# Editing a minibinder against ADP-ribose pyrophosphatase

The target is ADP-ribose pyrophosphatase from an Elusimicrobiota bacterium.

Target sequence: MSLTPGLAAGNWPERFSVRAYGLLLRDGKALMARSRFKGKTFVNFPGGGVEVGEAPVEALKREFREETGVEASVGPLIYASHGLHVSGQVPLQLVSLFWEVTVAGEPRLEGNGDDVVHNFWCALADAPRLEMFSADLEFLEWRLRHG

Starting binder: MTLKERLVEKMKKKASKEDEEAFAREFLDVDDDFEDLDAVKRAVRKIRKRVPESIIKRIWEILDEVQEQ

The predicted pose of the binder on its target:
Amino acid sequence: MSLTPGLAAGNWPERFSVRAYGLLLRDGKALMARSRFKGKTFVNFPGGGVEVGEAPVEALKREFREETGVEASVGPLIYASHGLHVSGQVPLQLVSLFWEVTVAGEPRLEGNGDDVVHNFWCALADAPRLEMFSADLEFLEWRLRHG
Amino acid sequence: MTLKERLVEKMKKKASKEDEEAFAREFLDVDDDFEDLDAVKRAVRKIRKRVPESIIKRIWEILDEVQEQ
């Protein structure tokens, strides 16, 4: 099977990054994490990259706890990236997975002292206006149309 | 210059001697080049229990000062 027209050898990222994110909904709002790296801020659902030797649900729980201070109970997988997503910073091809999650306690809204500046609740309809990556926007557009 | 090299350089200029020694001991053993956020988080995770939290805080402060090239 040939590559997509317009892509030459060497245009493709050399590595994959599988991302595991949690959708925690309360009263129609999703919990979001705002992070800073190299002077730039961006917003994601809580979660992050899956490490070699780690299951995606393990990564989600690990990242969720690091970012929010609470343990996530992981429900069903609700979405996986349909499109081709490439990081603009590093030659990574991204595959993002989104699970429903619940928590028993209250997520910390204060930052985690590391990369997370703060967490906040955002109505899903407002989320596309945030500084989010293309894979997250794809999920949001799908979710807003289907549920 | 790699992000790791830049971080080491800035730590030497801003840390106390005690903090610099702890950082150098643990950080130089990390097998990662700190190319992206995931790499940095991975490195921090590896050293967190081996260095004072003030060093972890300083790492993030320095990274926030670093501009994307």
């Amino acid at each position: 099977m040939s590559l997509t027209p317009g892509l030459a050898a060497g245009n493709w990222p050399e590595r994959f990054s599988v991302r595991a994110y949690g959708l925690l909904l309360r009263d129609g709002k999703a919990l979001m994490a705002r992070s800073r790296f190299k002077g730039k801020t961006f917003v994601n659902f809580p979660g992050g990259g899956v490490e070699v030797g780690e299951a995606p649900v393990e990564a989600l729980k690990r990242e969720f706890r690091e970012e929010t201070g609470v343990e996530a109970s992981v429900g069903p997988l609700i979405y996986a990236s349909h499109g081709l997503h490439v990081s603009g910073q590093v030659p990574l091809q991204l595959v993002s997975l989104f699970w429903e999650v619940t928590v028993a306690g209250e997520p910390r809204l204060e930052g985690n002292g590391d990369d997370v500046v703060h967490n906040f609740w955002c109505a899903l309809a407002d989320a596309p206006r945030l500084e989010m990556f293309s894979a997250d926007l794809e999920f949001l557009e799908w979710r807003l149309r289907h549920g | 210059m790699t992000l790791k090299e830049r971080l080491v350089e800035k730590m030497k200029k801003k840390a106390s001697k005690e903090d610099e020694e702890a950082f150098a001991r643990e950080f130089l053993d990390v097998d990662d080049d700190f190319e992206d956020l995931d790499a940095v988080k991975r490195a921090v995770r590896k050293i967190r229990k081996r260095v004072p939290e003030s060093i972890i805080k300083r790492i993030w402060e320095i990274l926030d000062e670093v501009q994307e090239q």

All structures and outcomes here are computed rather than measured, with each edit judged by comparing predicted interfaces.

## Step 1: R45N

Q: What does R45N do in helix 3 of the starting binder?

A: It gives a poorer predicted binder. Arg45 forms salt bridges with target Glu63 and Glu66 and rests against target Arg62 despite their like charges. Short, neutral asparagine cannot form those bridges, and the variant has no reliable placement. The template, meaning the best design so far, is unchanged.

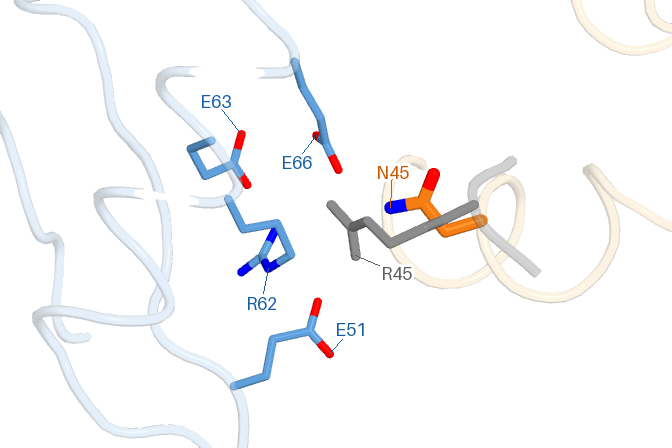
R45N, with the old side chain in gray, the new one in orange, and target Glu51, Arg62, Glu63 and Glu66 in blue. The close-ups each come from a single predicted structure, whose polar contacts are dashed; the description keeps to bonds found in a majority of the models.

## Step 2: R45Y

Q: How does a larger side chain fare there, with R45Y?

A: The result is a far poorer predicted binder, with an uncertain position on the target. Tyrosine offers bulk but no positive charge, which suggests that size cannot replace arginine's pairing with the glutamates.

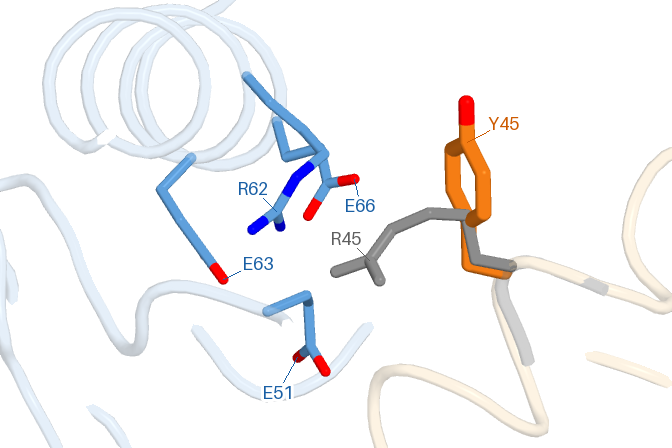
R45Y overlaid on the earlier pose, near target Arg62, Glu63 and Glu66.

## Step 3: V66Y

Q: What follows from V66Y in helix 4?

A: Predicted binding is about the same. Val66 only grazes target Lys38, whereas the tyrosine packs against it. The added contact brings no clear gain, so the template keeps valine.

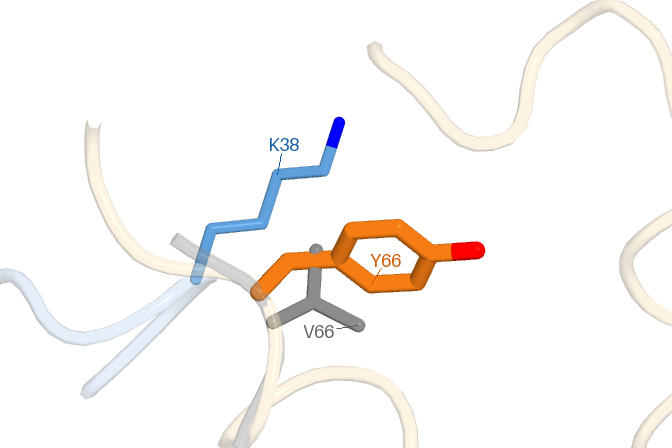
V66Y beside target Lys38.

## Step 4: R45T

Q: Back in helix 3, what about R45T?

A: This is a much poorer predicted binder, and it cannot be placed with confidence. Threonine removes the charge that paired with target Glu63 and Glu66, as asparagine and tyrosine do. Its branching near the backbone may also weaken the helix.

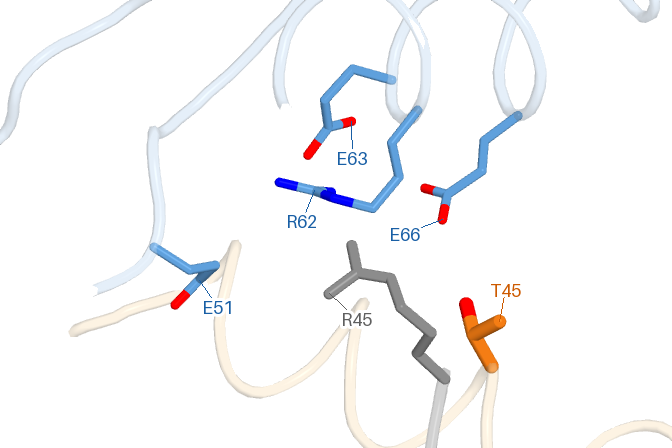
R45T overlaid on the earlier pose, near target Arg62, Glu63 and Glu66.

## Step 5: K17P+I47L+L63I

Q: What happens with K17P+I47L+L63I?

A: Together they make a better predicted binder, which becomes the template. In helix 4, Leu63 merely brushes target Lys38 and Gly39, while Ile63 packs against target Phe37 and Lys38. Binder Asp36 also gains contact with target Val90. Binder positions 17 and 47 have no steady target contact before or after. A snugger hydrophobic fit at 63 is plausible, but no edit can be credited alone.

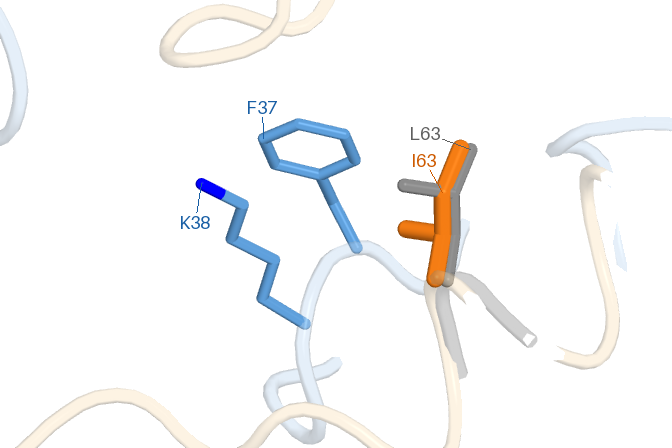
L63I beside target Phe37 and Lys38.

## Step 6: L37M

Q: How does L37M in helix 3 compare?

A: It is a poorer predicted binder. Leucine and methionine both lie against target Phe37, Phe42 and Asp115, so the contacts do not explain the drop.

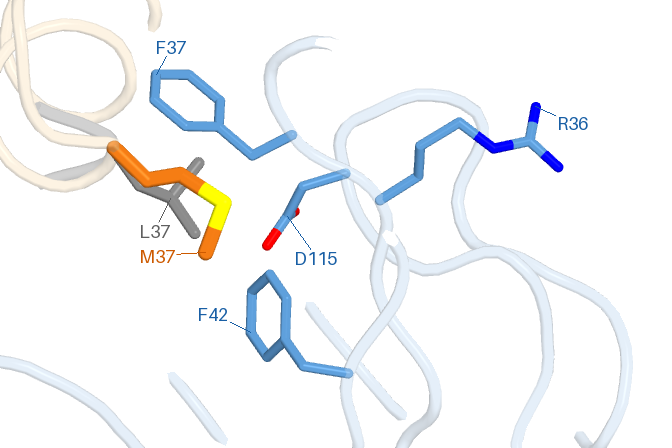
L37M among target Arg36, Phe37, Phe42 and Asp115.

## Step 7: D38I+I56D+V66A

Q: What comes of D38I+I56D+V66A?

A: A far poorer predicted binder results, with no dependable pose. In the template, Asp38 forms a salt bridge with target Arg19, Ile56 skims target Asp114, and Val66 now packs against target Lys38. The edits remove the bridging charge, put an acid near an acid and shrink a packing side chain. Any of these could contribute.

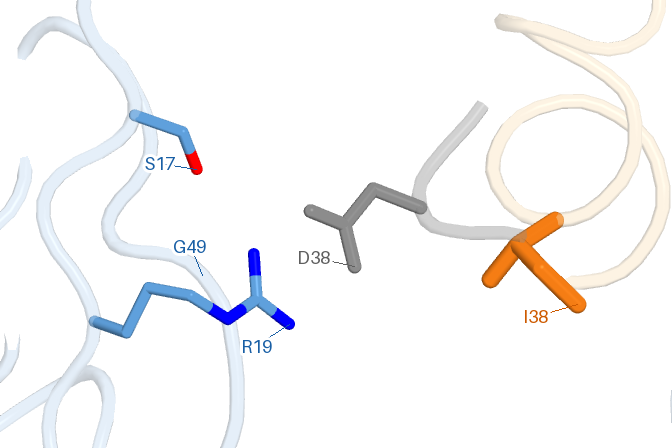
D38I overlaid on the earlier pose, near target Ser17, Arg19 and Gly49.

## Step 8: E35Q+R42H+R48I

Q: What is the effect of E35Q+R42H+R48I?

A: Predicted binding is much poorer, and the placement becomes uncertain. Binder Glu35 and Arg48 form salt bridges with target Lys38 and Asp114, respectively, while Arg42 leans on target Glu51. The replacements are largely uncharged, so lost charge matching is a likely cause, though their shares are unknown.

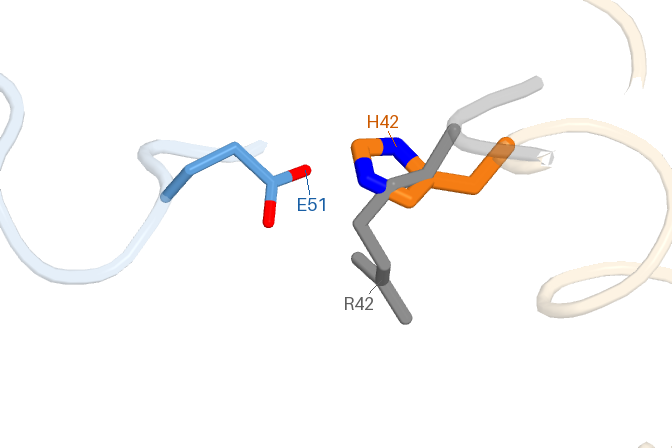
R42H overlaid on the earlier pose, beside target Glu51.

## Step 9: F34N+E68P+Q69E

Q: How do the loop edits F34N+E68P+Q69E fare?

A: They yield a poorer predicted binder. Binder position 34 keeps its backbone hydrogen bond to target Lys38, position 68 still meets target Lys40, and position 69 still lacks a steady partner. These unchanged contacts leave the decline unexplained.

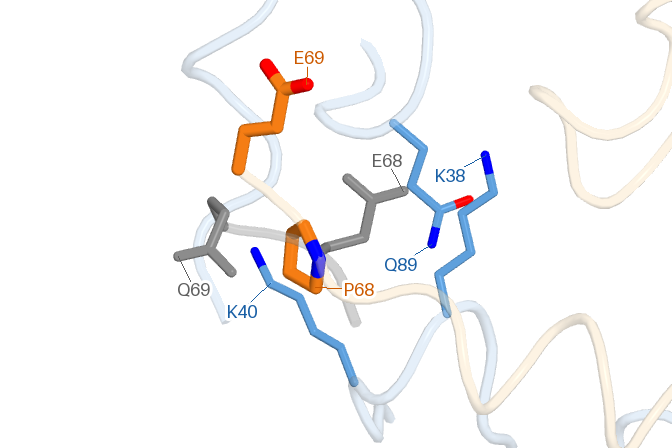
E68P+Q69E with target Lys38, Lys40 and Gln89.

## Step 10: L37F+W60Y+E68K

Q: Where does L37F+W60Y+E68K lead?

A: It leads to a far poorer predicted binder that lacks a trustworthy pose. Binder Leu37 sits against target Phe37, Phe42 and Asp115, where a ring might crowd. Binder Trp60 covers target Asp114 and Asp115 and hydrogen-bonds to Asp114, a geometry tyrosine may not match. Binder Glu68 touches target Lys40, which could repel a lysine. The effects cannot be separated here.

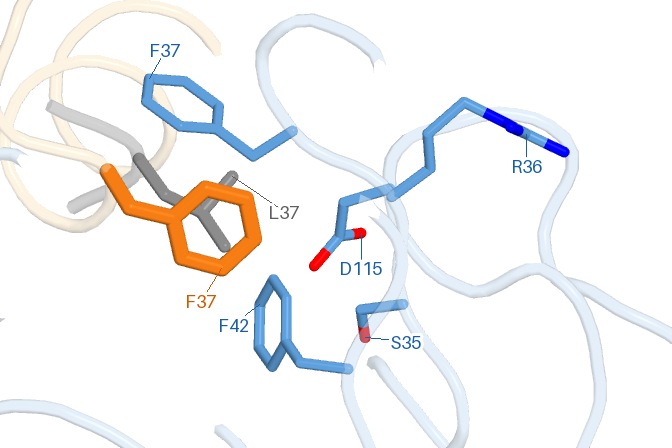
L37F among target Phe37, Phe42 and Asp115.

## Step 11: D36V+R48V+V66I

Q: What does D36V+R48V+V66I do?

A: The design becomes a much poorer predicted binder, with no clear placement. In the template, Asp36 touches target Val90, Arg48 pairs with target Asp114, and Val66 meets target Lys38. Losing Arg48 is a suspect, as in step 8, but neither step isolates it.

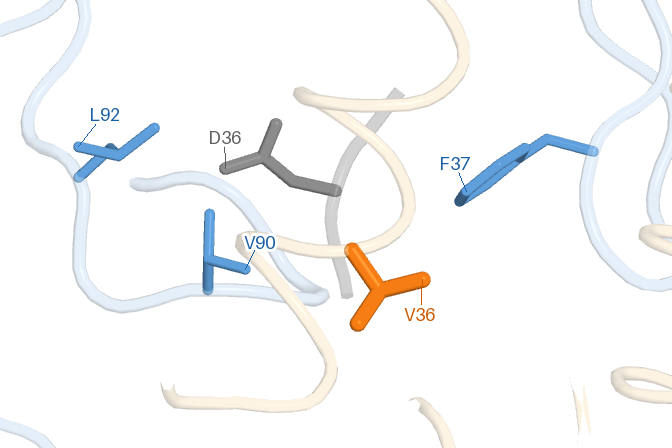
D36V overlaid on the earlier pose, near target Phe37, Val90 and Leu92.

## Step 12: S54E

Q: What about S54E in helix 4?

A: It is a better predicted binder and is carried forward. Neither serine nor glutamate contacts the target steadily, so the effect is presumably indirect. Binder Leu3 gains packing with target Lys38, Asp33 a backbone hydrogen bond to that lysine, and Trp60 packing with target Phe37. Meanwhile, binder Asp36 loses target Val90, and Leu37 loses target Asp115.

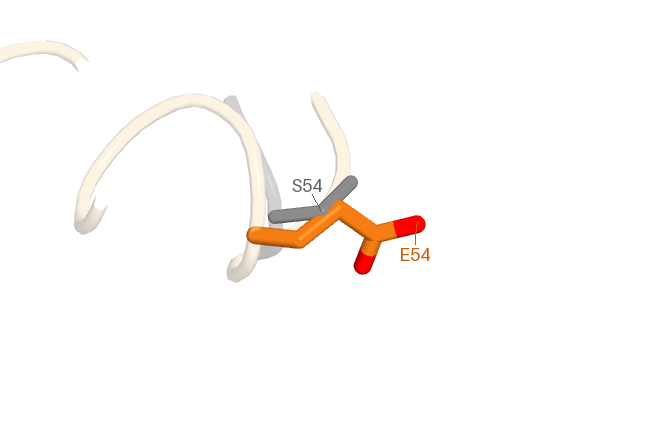
S54E, with no target residue close enough to draw.

## Step 13: D64N

Q: How does D64N, further along helix 4, turn out?

A: A better predicted binder emerges and becomes the template. Both residues pack against target Arg36 and hydrogen-bond to the backbone of target Lys38 and Gly39, so the contacts do not explain the gain. Asparagine can donate as well as accept hydrogen bonds, which may suit this stretch of backbone.

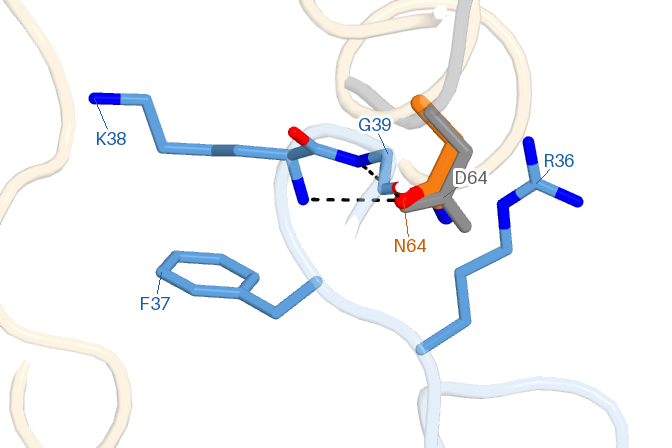
D64N beside target Arg36, Phe37, Lys38 and Gly39.

## Step 14: R42Y

Q: What happens with R42Y in helix 3?

A: The variant is a far poorer predicted binder, and its pose is unreliable. Arg42 both packs against target Glu51 and forms a salt bridge with it. Tyrosine lacks the positive charge, which probably matters beside this acid.

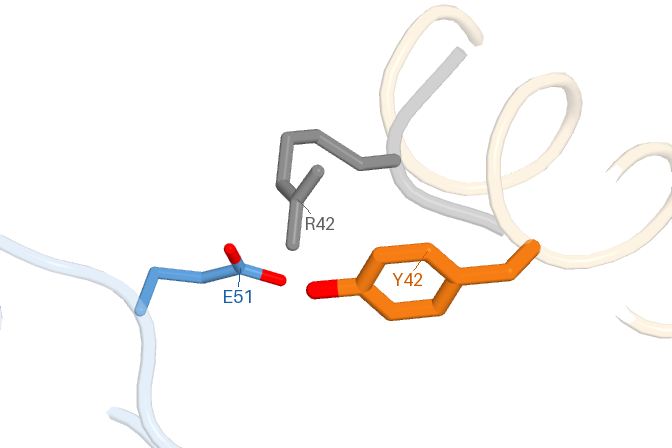
R42Y overlaid on the earlier pose, beside target Glu51.

## Step 15: L37M

Q: What does L37M do on the current template?

A: It makes a much poorer predicted binder. Leu37 now contacts just target Phe37, while methionine also reaches target Asp115. More contact is no benefit here. With step 6, this suggests that the site prefers leucine's compact shape to a longer, more flexible chain.

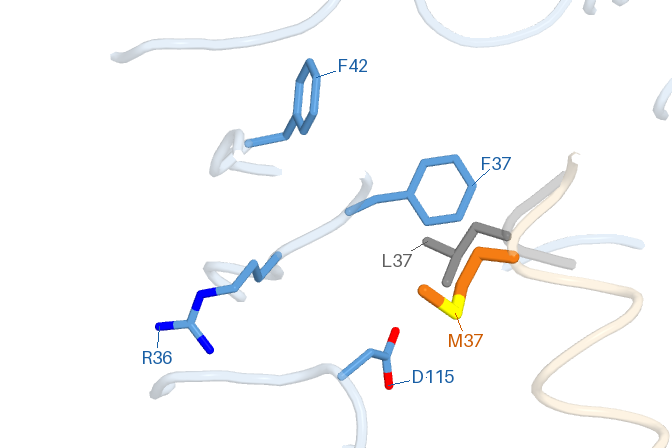
L37M with target Arg36, Phe37, Phe42 and Asp115.

## Step 16: W60F

Q: How does W60F in helix 4 compare?

A: Predicted binding is far poorer. Phenylalanine still lies on target Asp114 and Asp115, but loses tryptophan's hydrogen bond to Asp114 and its packing with target Phe37. The larger ring and its NH group thus seem to matter. Elsewhere, binder Asp33 loses its bond to target Lys38. New contacts from binder Asp36, Leu37 and Asn64 to target Val90, Asp115 and the Phe37 backbone, respectively, do not compensate.

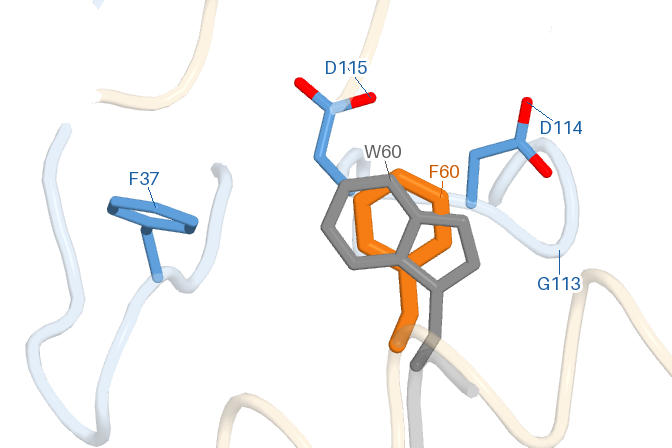
W60F beside target Phe37, Gly113, Asp114 and Asp115.

## Step 17: K13E+A24L+L37M

Q: What follows from K13E+A24L+L37M?

A: The combination is a much poorer predicted binder. Binder positions 13 and 24, in helices 1 and 2, have no steady target contact either way. Met37 keeps target Phe37 and adds Phe42 and Asp115, and binder Gln67 gains target Gly39. Methionine is the likeliest cause, since it lowers predicted binding by itself on this template.

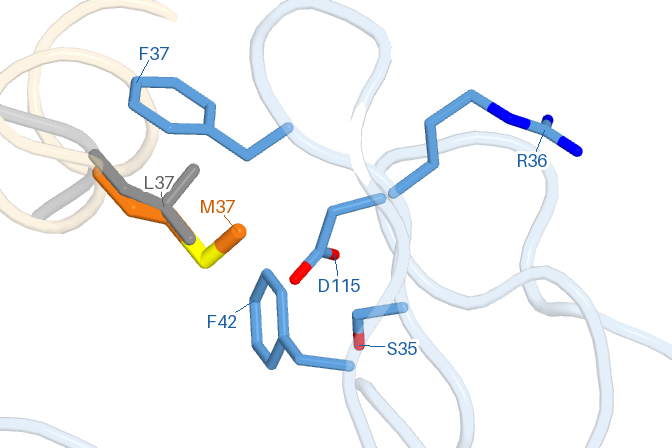
L37M among target Ser35, Arg36, Phe37, Phe42 and Asp115.

## Step 18: S16T

Q: What is the effect of S16T?

A: It gives a comparable predicted binder. This loop position has no lasting target contact with either residue, and the template keeps serine.

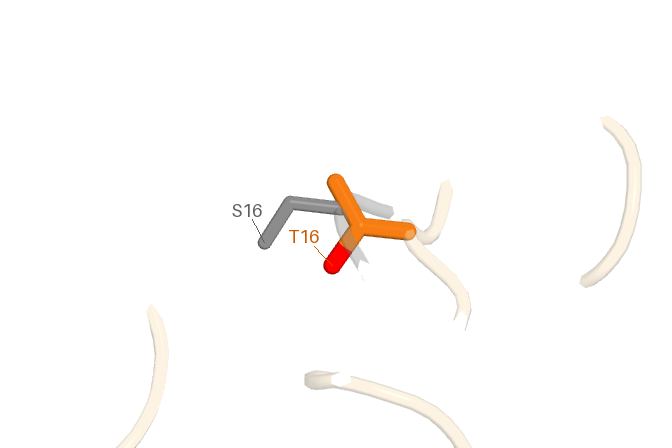
S16T, with no target residue near enough to show.

## The resulting design

The best design comes from step 13 and carries K17P+I47L+S54E+L63I+D64N. It is a far better predicted binder than the start, with a confidently modelled interface.

Final sequence: MTLKERLVEKMKKKASPEDEEAFAREFLDVDDDFEDLDAVKRAVRKLRKRVPEEIIKRIWEIINEVQEQ

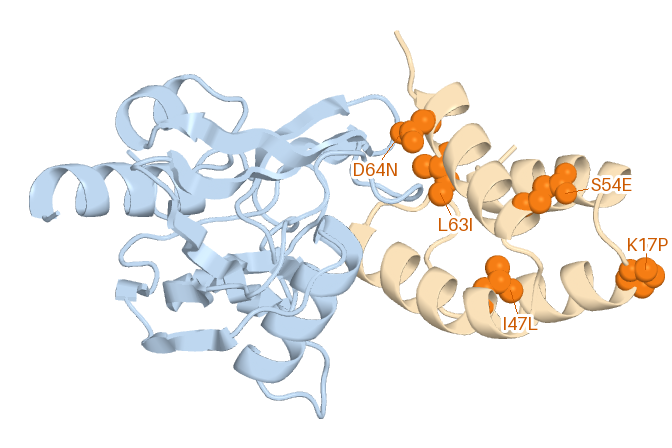
The final complex, with the target in pale blue, the binder in pale orange and side chains that differ from the start as orange spheres.

## What this target wants from a binder

The predictions favor matched charges along binder helix 3. Single edits support Arg45, facing target Glu66, and Arg42, facing target Glu51. Asp38 and Arg48 pair with target Arg19 and Asp114, but are only changed in combinations. Lys41, never edited, bridges to target Glu63, Glu67 and Asp115.

Around target Phe37, the predictions favor a hydrophobic cluster of binder Leu37, Val40, Trp60 and Ile63. The direct evidence is for leucine at 37 and for tryptophan at 60, which also hydrogen-bonds to target Asp114. Asparagine is preferred to aspartate at binder position 64, beside the target backbone, and glutamate to serine at 54, despite having no steady contact.

They disfavor neutral replacements for binder Arg42 or Arg45, methionine at 37 and phenylalanine at 60, even where an edit adds new contacts.